The target is a bacterial DUF2185 domain-containing protein.

Target sequence: MKFPFEDAPNMATITCCHVIDREKPILYVSHDADDGMWQFLCGEVHELEDGKIVSLYKIFDMDNTVGALYKMPCGYCAERAAVTEGWTIRKK

Starting nanobody, numbered sequentially along its chain: QVQLVETGGGLVQPGGSLRLSCTASGYSDVYALSNWVRQAPGKGLEWLSGIDGDGDDKYYVDSVKGRFTISRDNAKNTLYLQMNSLQPDDTAVYFCARRSLASRRGDGEIYWGQGTQVTVSS

Structure prediction before any mutation:
Amino acid sequence: MKFPFEDAPNMATITCCHVIDREKPILYVSHDADDGMWQFLCGEVHELEDGKIVSLYKIFDMDNTVGALYKMPCGYCAERAAVTEGWTIRKK
Amino acid sequence: QVQLVETGGGLVQPGGSLRLSCTASGYSDVYALSNWVRQAPGKGLEWLSGIDGDGDDKYYVDSVKGRFTISRDNAKNTLYLQMNSLQPDDTAVYFCARRSLASRRGDGEIYWGQGTQVTVSS
């Protein structure tokens, strides 16, 4: 699958250690209004030290199903129950 | 509660260097994701660099890579930005920011400093 985002592949994004360590899948995505950052998270409750910064390409390489959200505007989030499910998108 | 204070800005000539500091006070968010962001006159915010909580992973936009270095000292609860080879278009107000992760209930919290002015001019 080709990289569908208009953002640069080396753009910084936020994830959690659970995703990066491959312990949990990406189930919650936020495109933040305050600073324009993307967050790709497992959806669990997090402690502050759980946060990691990675490239957008790294996230897409780990899970290309996030590519379906390439048009999701700032101020929106998406969630799914499992990797095999579709995204439910809502305005925050 | 959490208060961020930037210092180290000022006027420098092109090619010069500055070291910005951002000290946090209040209840401990020592391991929060931390960033430097700038705003040039008449422009929007530009994210420059970020660092994870223990300092292992650092990220930079291409325009500052090789010239700027982010670091942190968690014992002093302080974030740094070493800026070398400064040019006139680096002129901006520089802000530090800390943030928690988003959740189903919100975007998390973003704490901003007041900003420090950096002016690069002969």

All structures and outcomes below are computed predictions that have not been tested by experiment.

The first trial made two substitutions in the nanobody, D57→S in CDR2 and G106→E in CDR3. D57 had only grazed the target's K52, and G106 its Y28. Compared with the starting design, the variant was predicted to bind better, and it became the parent, the design on which further substitutions were made. S57 made no lasting contact and E106 merely brushed target V45, but the nearby L101 and S103 now packed against the target's C16 and E44. The benefit may have come indirectly, from CDR3 settling differently.

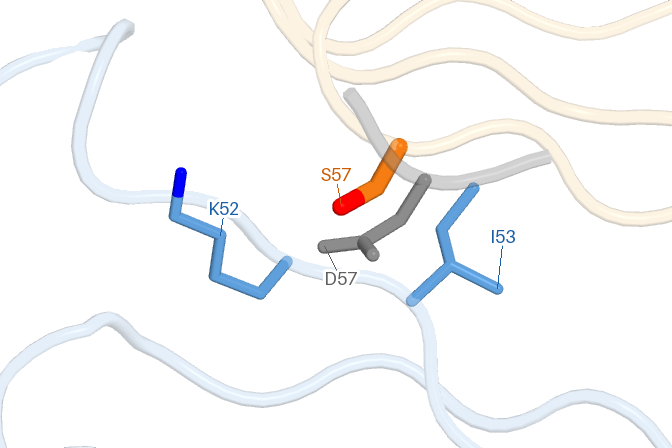
D57→S near target K52 and I53, with the old side chain gray, the new one orange and target residues blue. In every panel, a dashed line is a polar contact in that particular model; the text counts only contacts that most of the models share.

Next came A102→V and E106→D. A102 had rested on target Y28 and hydrogen-bonded through its backbone to H46, while E106 lay at the edge of target V45. Judged against the parent, the variant's predicted hold was looser, and it was dropped. V102 kept Y28 but bonded to target Q39 instead, and D106 found no steady partner. The recently gained packing on target C16 and E44 disappeared, suggesting that the pair undid a useful loop arrangement.

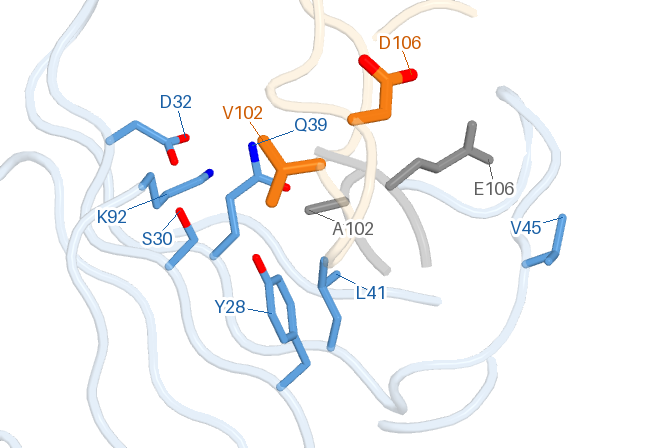
A102→V and E106→D, with target Y28, Q39 and V45.

The third trial combined L33→Q in CDR1 with S103→E. L33 had packed against the target's I14, G51 and I53, and S103 against its E44 and V45. The modelled interaction lost a great deal of strength, so the parent stayed. The variant could not be placed reliably on the target. A polar amide plausibly suited the isoleucine patch poorly, and a glutamate may have been repelled by target E44, but neither effect was isolated.

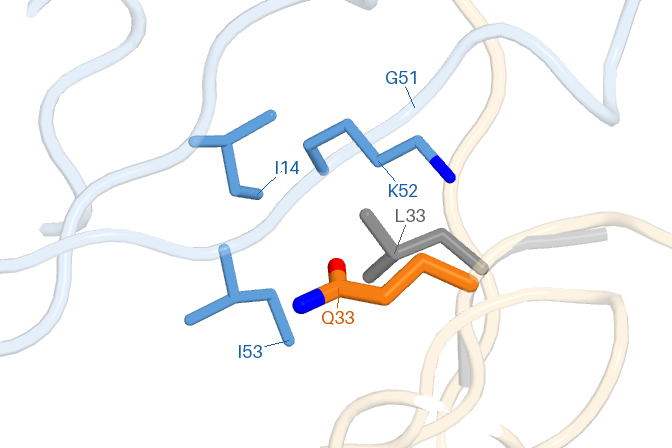
L33→Q laid onto the parent's pose, beside target I14, G51 and I53.

Y31→G, Y59→L and L101→F changed one residue in each CDR. Y31 had leaned on target E49, Y59 on target A12 and I53, and L101 had sat among the target's C16, L41, H46, D50 and G51. Predicted binding was worse than the parent's, and the substitutions were discarded. The pose shifted, with G31 only skimming target L48, although L59 and F101 kept most of their predecessors' partners. Losing the tyrosines or accommodating a bulkier ring at 101 could each have contributed.

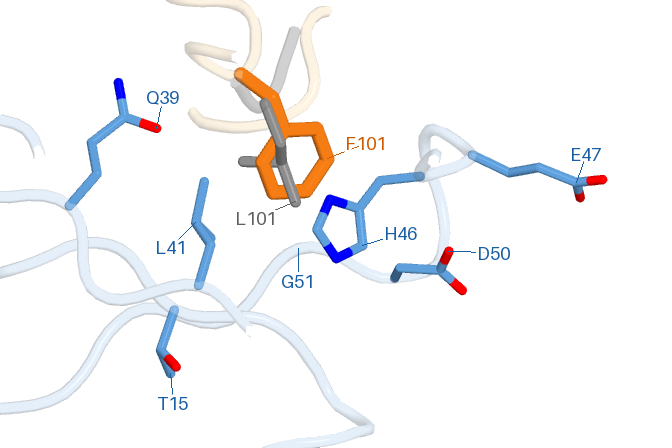
L101→F among target L41, H46, D50 and G51.

The fifth trial made L101→V, S103→G and R104→N. L101 occupied the pocket around target L41, and S103 touched target E44 and V45. R104 hydrogen-bonded to the backbone of the target's C42 and G43 and formed a salt bridge with its E44. The computed grip was looser than that of the parent, which was retained. No dependable pose emerged to explain why, though shorter side chains, a lost charge and a more flexible loop were all possible costs.

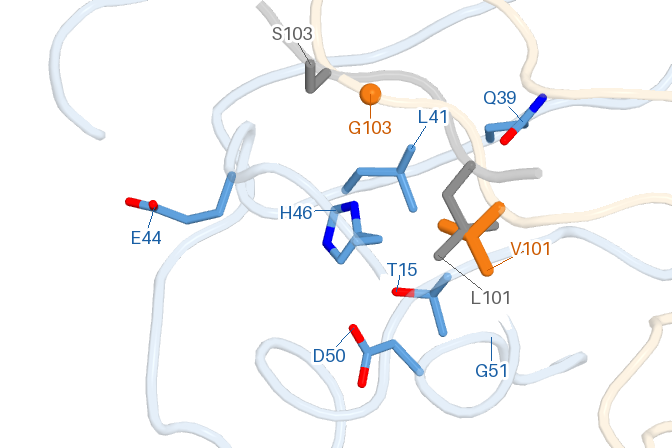
L101→V and S103→G, with target L41, E44 and H46.

L101→P and R104→K revisited the leucine in that pocket and the arginine beside target G43 and E44. The interaction was predicted to weaken, and the parent stood. P101 still touched the target's L41, H46 and G51 but no longer its C16 or D50. K104 reached target L27, Y28 and E79 without keeping the E44 salt bridge. A less completely filled pocket and the lost charge pairing were likely contributors.

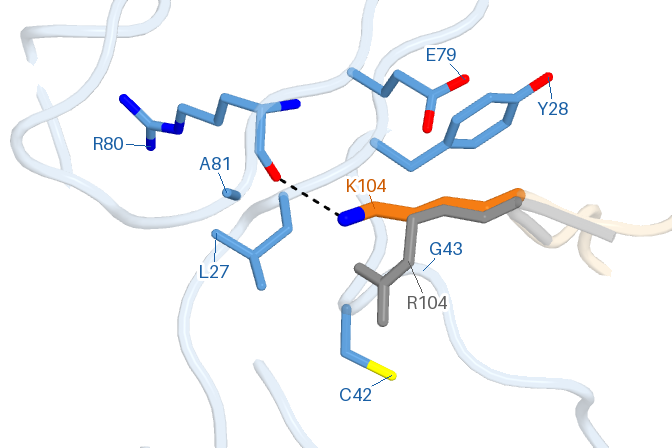
R104→K near target L27, Y28, G43 and E79.

The seventh trial brought together Y31→R, L101→S and R105→I. Y31 had lain against target E49 and L101 in its pocket, while R105 scarcely reached target V45. Set against the parent, the variant was predicted to bind far worse and was rejected. Its placement was too uncertain to read contacts from. A small, polar serine would probably leave the pocket underfilled, although the other substitutions may have shared the blame.

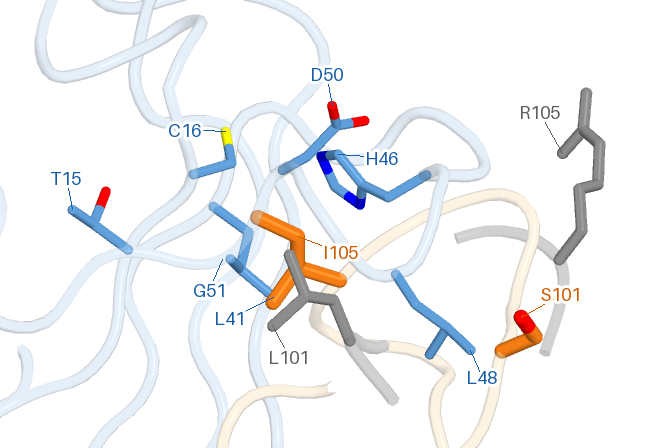
L101→S and R105→I laid onto the parent's pose, with target C16, L41 and H46.

L33→I was then tried alone, at the position facing the target's I14, G51 and I53. The variant's predicted hold was firmer, and it became the parent. I33 kept all those partners and added target K52. Isoleucine is as large as leucine and similarly hydrophobic but branches closer to the backbone, so the gain probably came from a better fit against these strand residues.

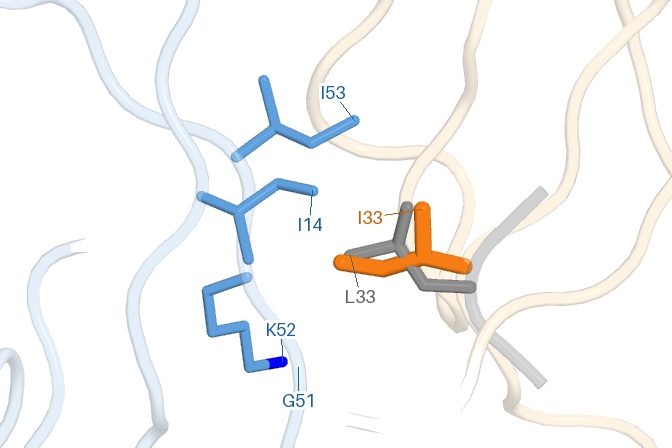
L33→I against target I14, G51, K52 and I53.

The ninth trial made R99→K, S100→D and S103→T. R99 had packed against target I14 and formed salt bridges with its D32 and D35. S100 had brushed target L48, and S103 had rested on target E44 and V45. The modelled interaction gained strength over the parent, and all three were carried forward.

In a shifted pose, K99 kept the arginine's salt bridges and added packing on the target's D35 and M37. D100 lay against target L48 and bonded through its backbone to Q39, while the backbone of T103 bonded to target Y28 and K92. Lysine preserved the positive charge suited to this acidic patch, but the gain may have reflected the wider repositioning more than any one residue.

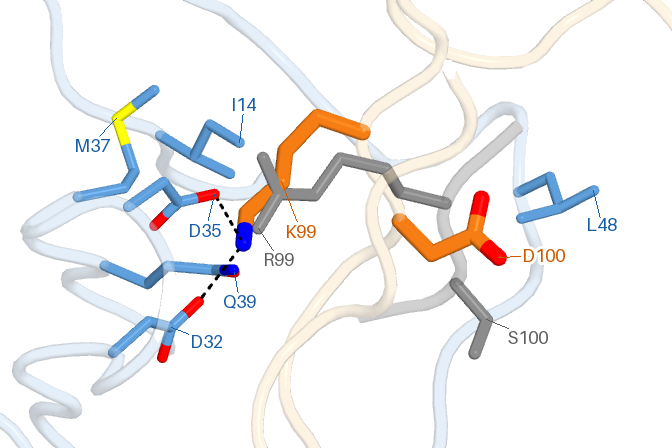
R99→K and S100→D, with target D32, D35, M37, Q39 and L48.

D29→M and D52→N each removed a negative charge. D29 had touched target L48 while lying near the like-charged E49, and D52 had formed a salt bridge with target K52. Binding was predicted to be better, making this variant the new parent. M29 had no stable contact, whereas N52 stayed against target K52 and hydrogen-bonded to the backbone of G51. The nanobody's D56 took over pairing with that lysine, and its Y31 gained a backbone bond to target E49. Both relief of repulsion and the amide's ability to donate a hydrogen bond may have helped.

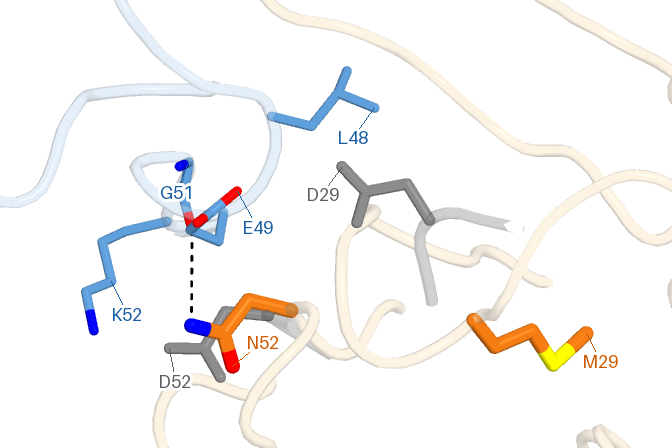
D52→N and D29→M, with target L48, E49, G51 and K52.

The eleventh trial enlarged two small CDR3 residues through A102→L and G108→N. A102 had packed against target Q39 and bonded to it through its backbone, and the backbone of G108 had bonded to target D32. Judged against the parent, the computed hold was far looser, and neither substitution was kept. L102 preserved the alanine's contacts, but N108 lost the bond to D32, and T103 let go of target Y28 and K92. The loop may have needed glycine's backbone freedom, or lacked room for the added bulk.

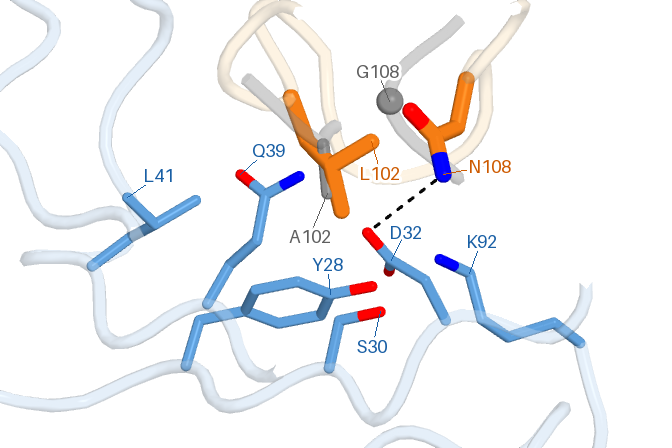
A102→L and G108→N near target Y28, D32, Q39 and K92.

Y59→S and R104→T followed. Y59 by now covered the target's N10, M11, A12 and I53. R104 lay on target Y28 and G43, with a salt bridge to E79 and a backbone bond to R90. The predicted interaction lost strength, leaving the parent in place. S59 made only glancing contact, and T104 kept Y28 and R90 but lost G43 and E79. Both replacements were probably too short to span the same surfaces, and threonine offered no charge.

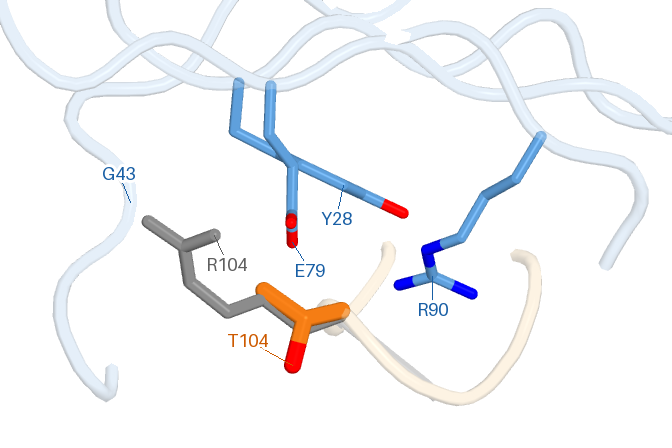
R104→T with target Y28, G43, E79 and R90.

The thirteenth trial paired Y31→G with D107→P. Y31 had packed against target E49 and shared a backbone hydrogen bond with it. D107 sat against the like-charged target D32, but also bonded to the backbone of the target's A33 and formed a salt bridge with its K92. The variant was predicted to bind worse than the parent and was set aside. G31 hardly reached the target, and P107 kept only the packing on D32. Lost polar contacts at either position could explain the decline.

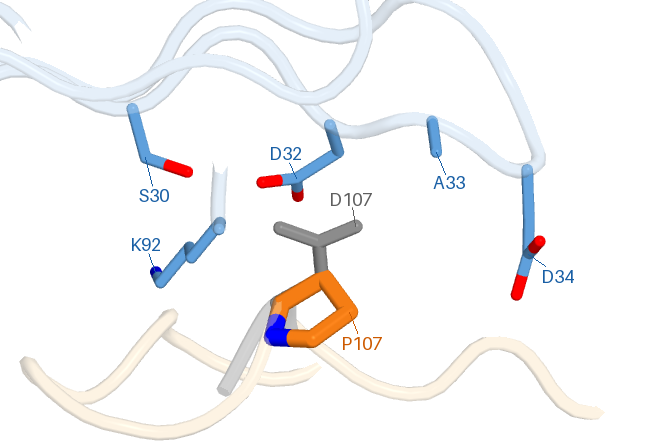
D107→P beside target D32, A33 and K92.

S57→E and R104→N came next. In this parent, S57 touched target K52 and bonded to the backbone of I53, while R104 stretched across target Y28 and G43 to E79. The modelled hold was looser, so the parent remained. E57 made no steady contact despite the nearby lysine, and N104, like threonine before it, lost G43 and E79. This again suggested a need for reach and charge at 104, though the serine's lost bond may also have mattered.

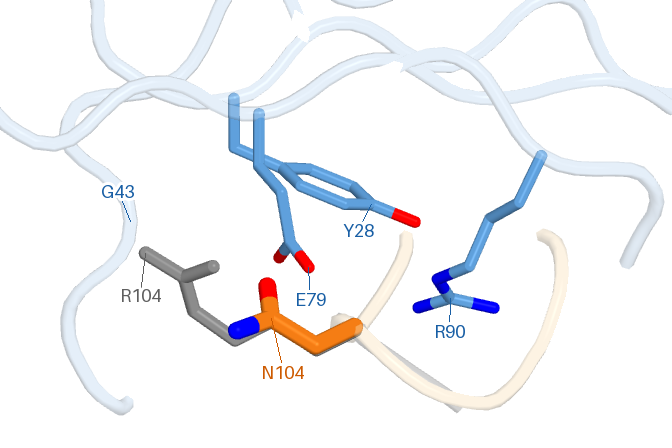
R104→N with target Y28, G43, E79 and R90.

The fifteenth trial introduced T103→H and D107→W. The backbone of T103 had bonded to target Y28 and K92, and D107 had engaged target D32, A33 and K92. The predicted interaction kept about the strength of the parent, which was not replaced. The pose shifted, leaving H103 without a stable partner and putting W107 against the target's I14, L41, H46, L48, D50 and G51, largely the surface L101 had used. Burying the large ring may have offset the lost polar contacts.

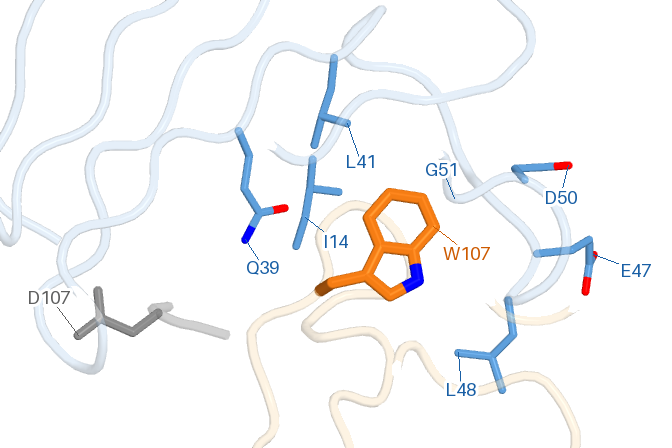
D107→W with the parent laid onto the new pose, among target I14, L41, L48 and G51.

N52→Y, D107→Q and G108→K were then made together. N52 had bonded to the backbone of target G51 and touched K52, D107 had paired with target K92, and G108 had bonded to target D32. Predicted binding was far worse than the parent's, and the variant was discarded. Y52 touched only target I53, neither Q107 nor K108 held a contact, and the nanobody's D56 and S57 lost target K52. The tyrosine may have crowded CDR2 while the other substitutions loosened CDR3.

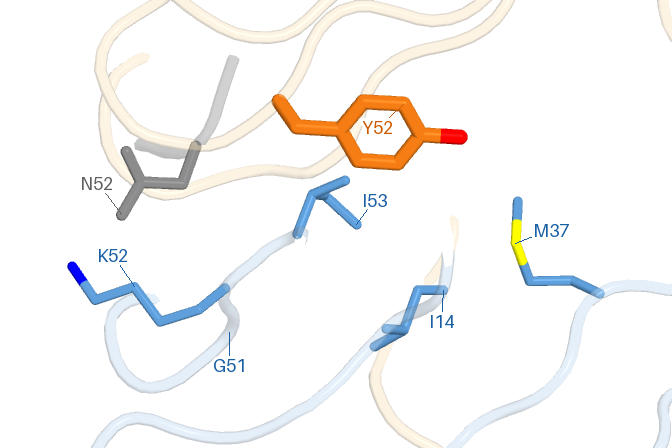
N52→Y near target G51, K52 and I53.

The best design overall came from the tenth trial and was predicted to bind far better than the start, with a confidently modelled interface. It carried D29→M, L33→I, D52→N, D57→S, R99→K, S100→D, S103→T and G106→E.

Final sequence: QVQLVETGGGLVQPGGSLRLSCTASGYSMVYAISNWVRQAPGKGLEWLSGINGDGDSKYYVDSVKGRFTISRDNAKNTLYLQMNSLQPDDTAVYFCARKDLATRREDGEIYWGQGTQVTVSS

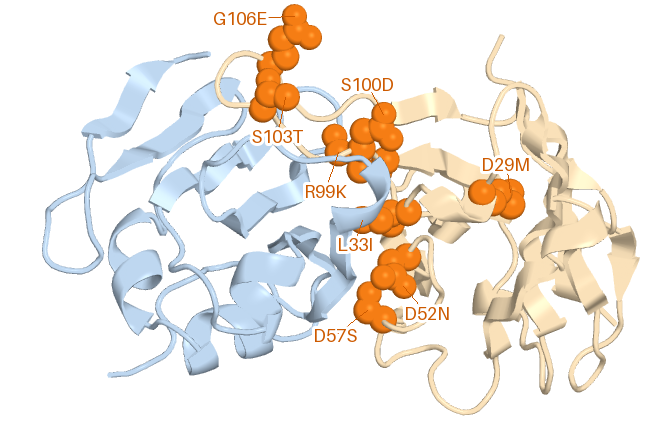
The final complex, with the target pale blue, the nanobody pale orange and side chains that differ from the start as orange spheres.

The predictions favored a binder with aliphatic side chains at 33 and 101. Isoleucine at 33, against target I14 and I53, was the only substitution shown to help by itself. Leucine at 101 suited the pocket around target L41 and H46, and every variant replacing it fared worse, though always alongside other changes. Around these, the predictions favored tyrosines at 31 and 59 for packing, lysine at 99 facing target D32 and D35, and arginine at 104 reaching target E79. Small polar residues at 52 and 57 bonded to the target's strand backbone, while A102 and G108 held CDR3 to the target through their own backbones.

On the evidence of combined substitutions, the changes to avoid were polar residues at 33 or 101, shorter side chains at 31, 59 or 104, and added bulk at 52, 102 or 108. An acidic residue at 29, beside target E49, also appeared best left out.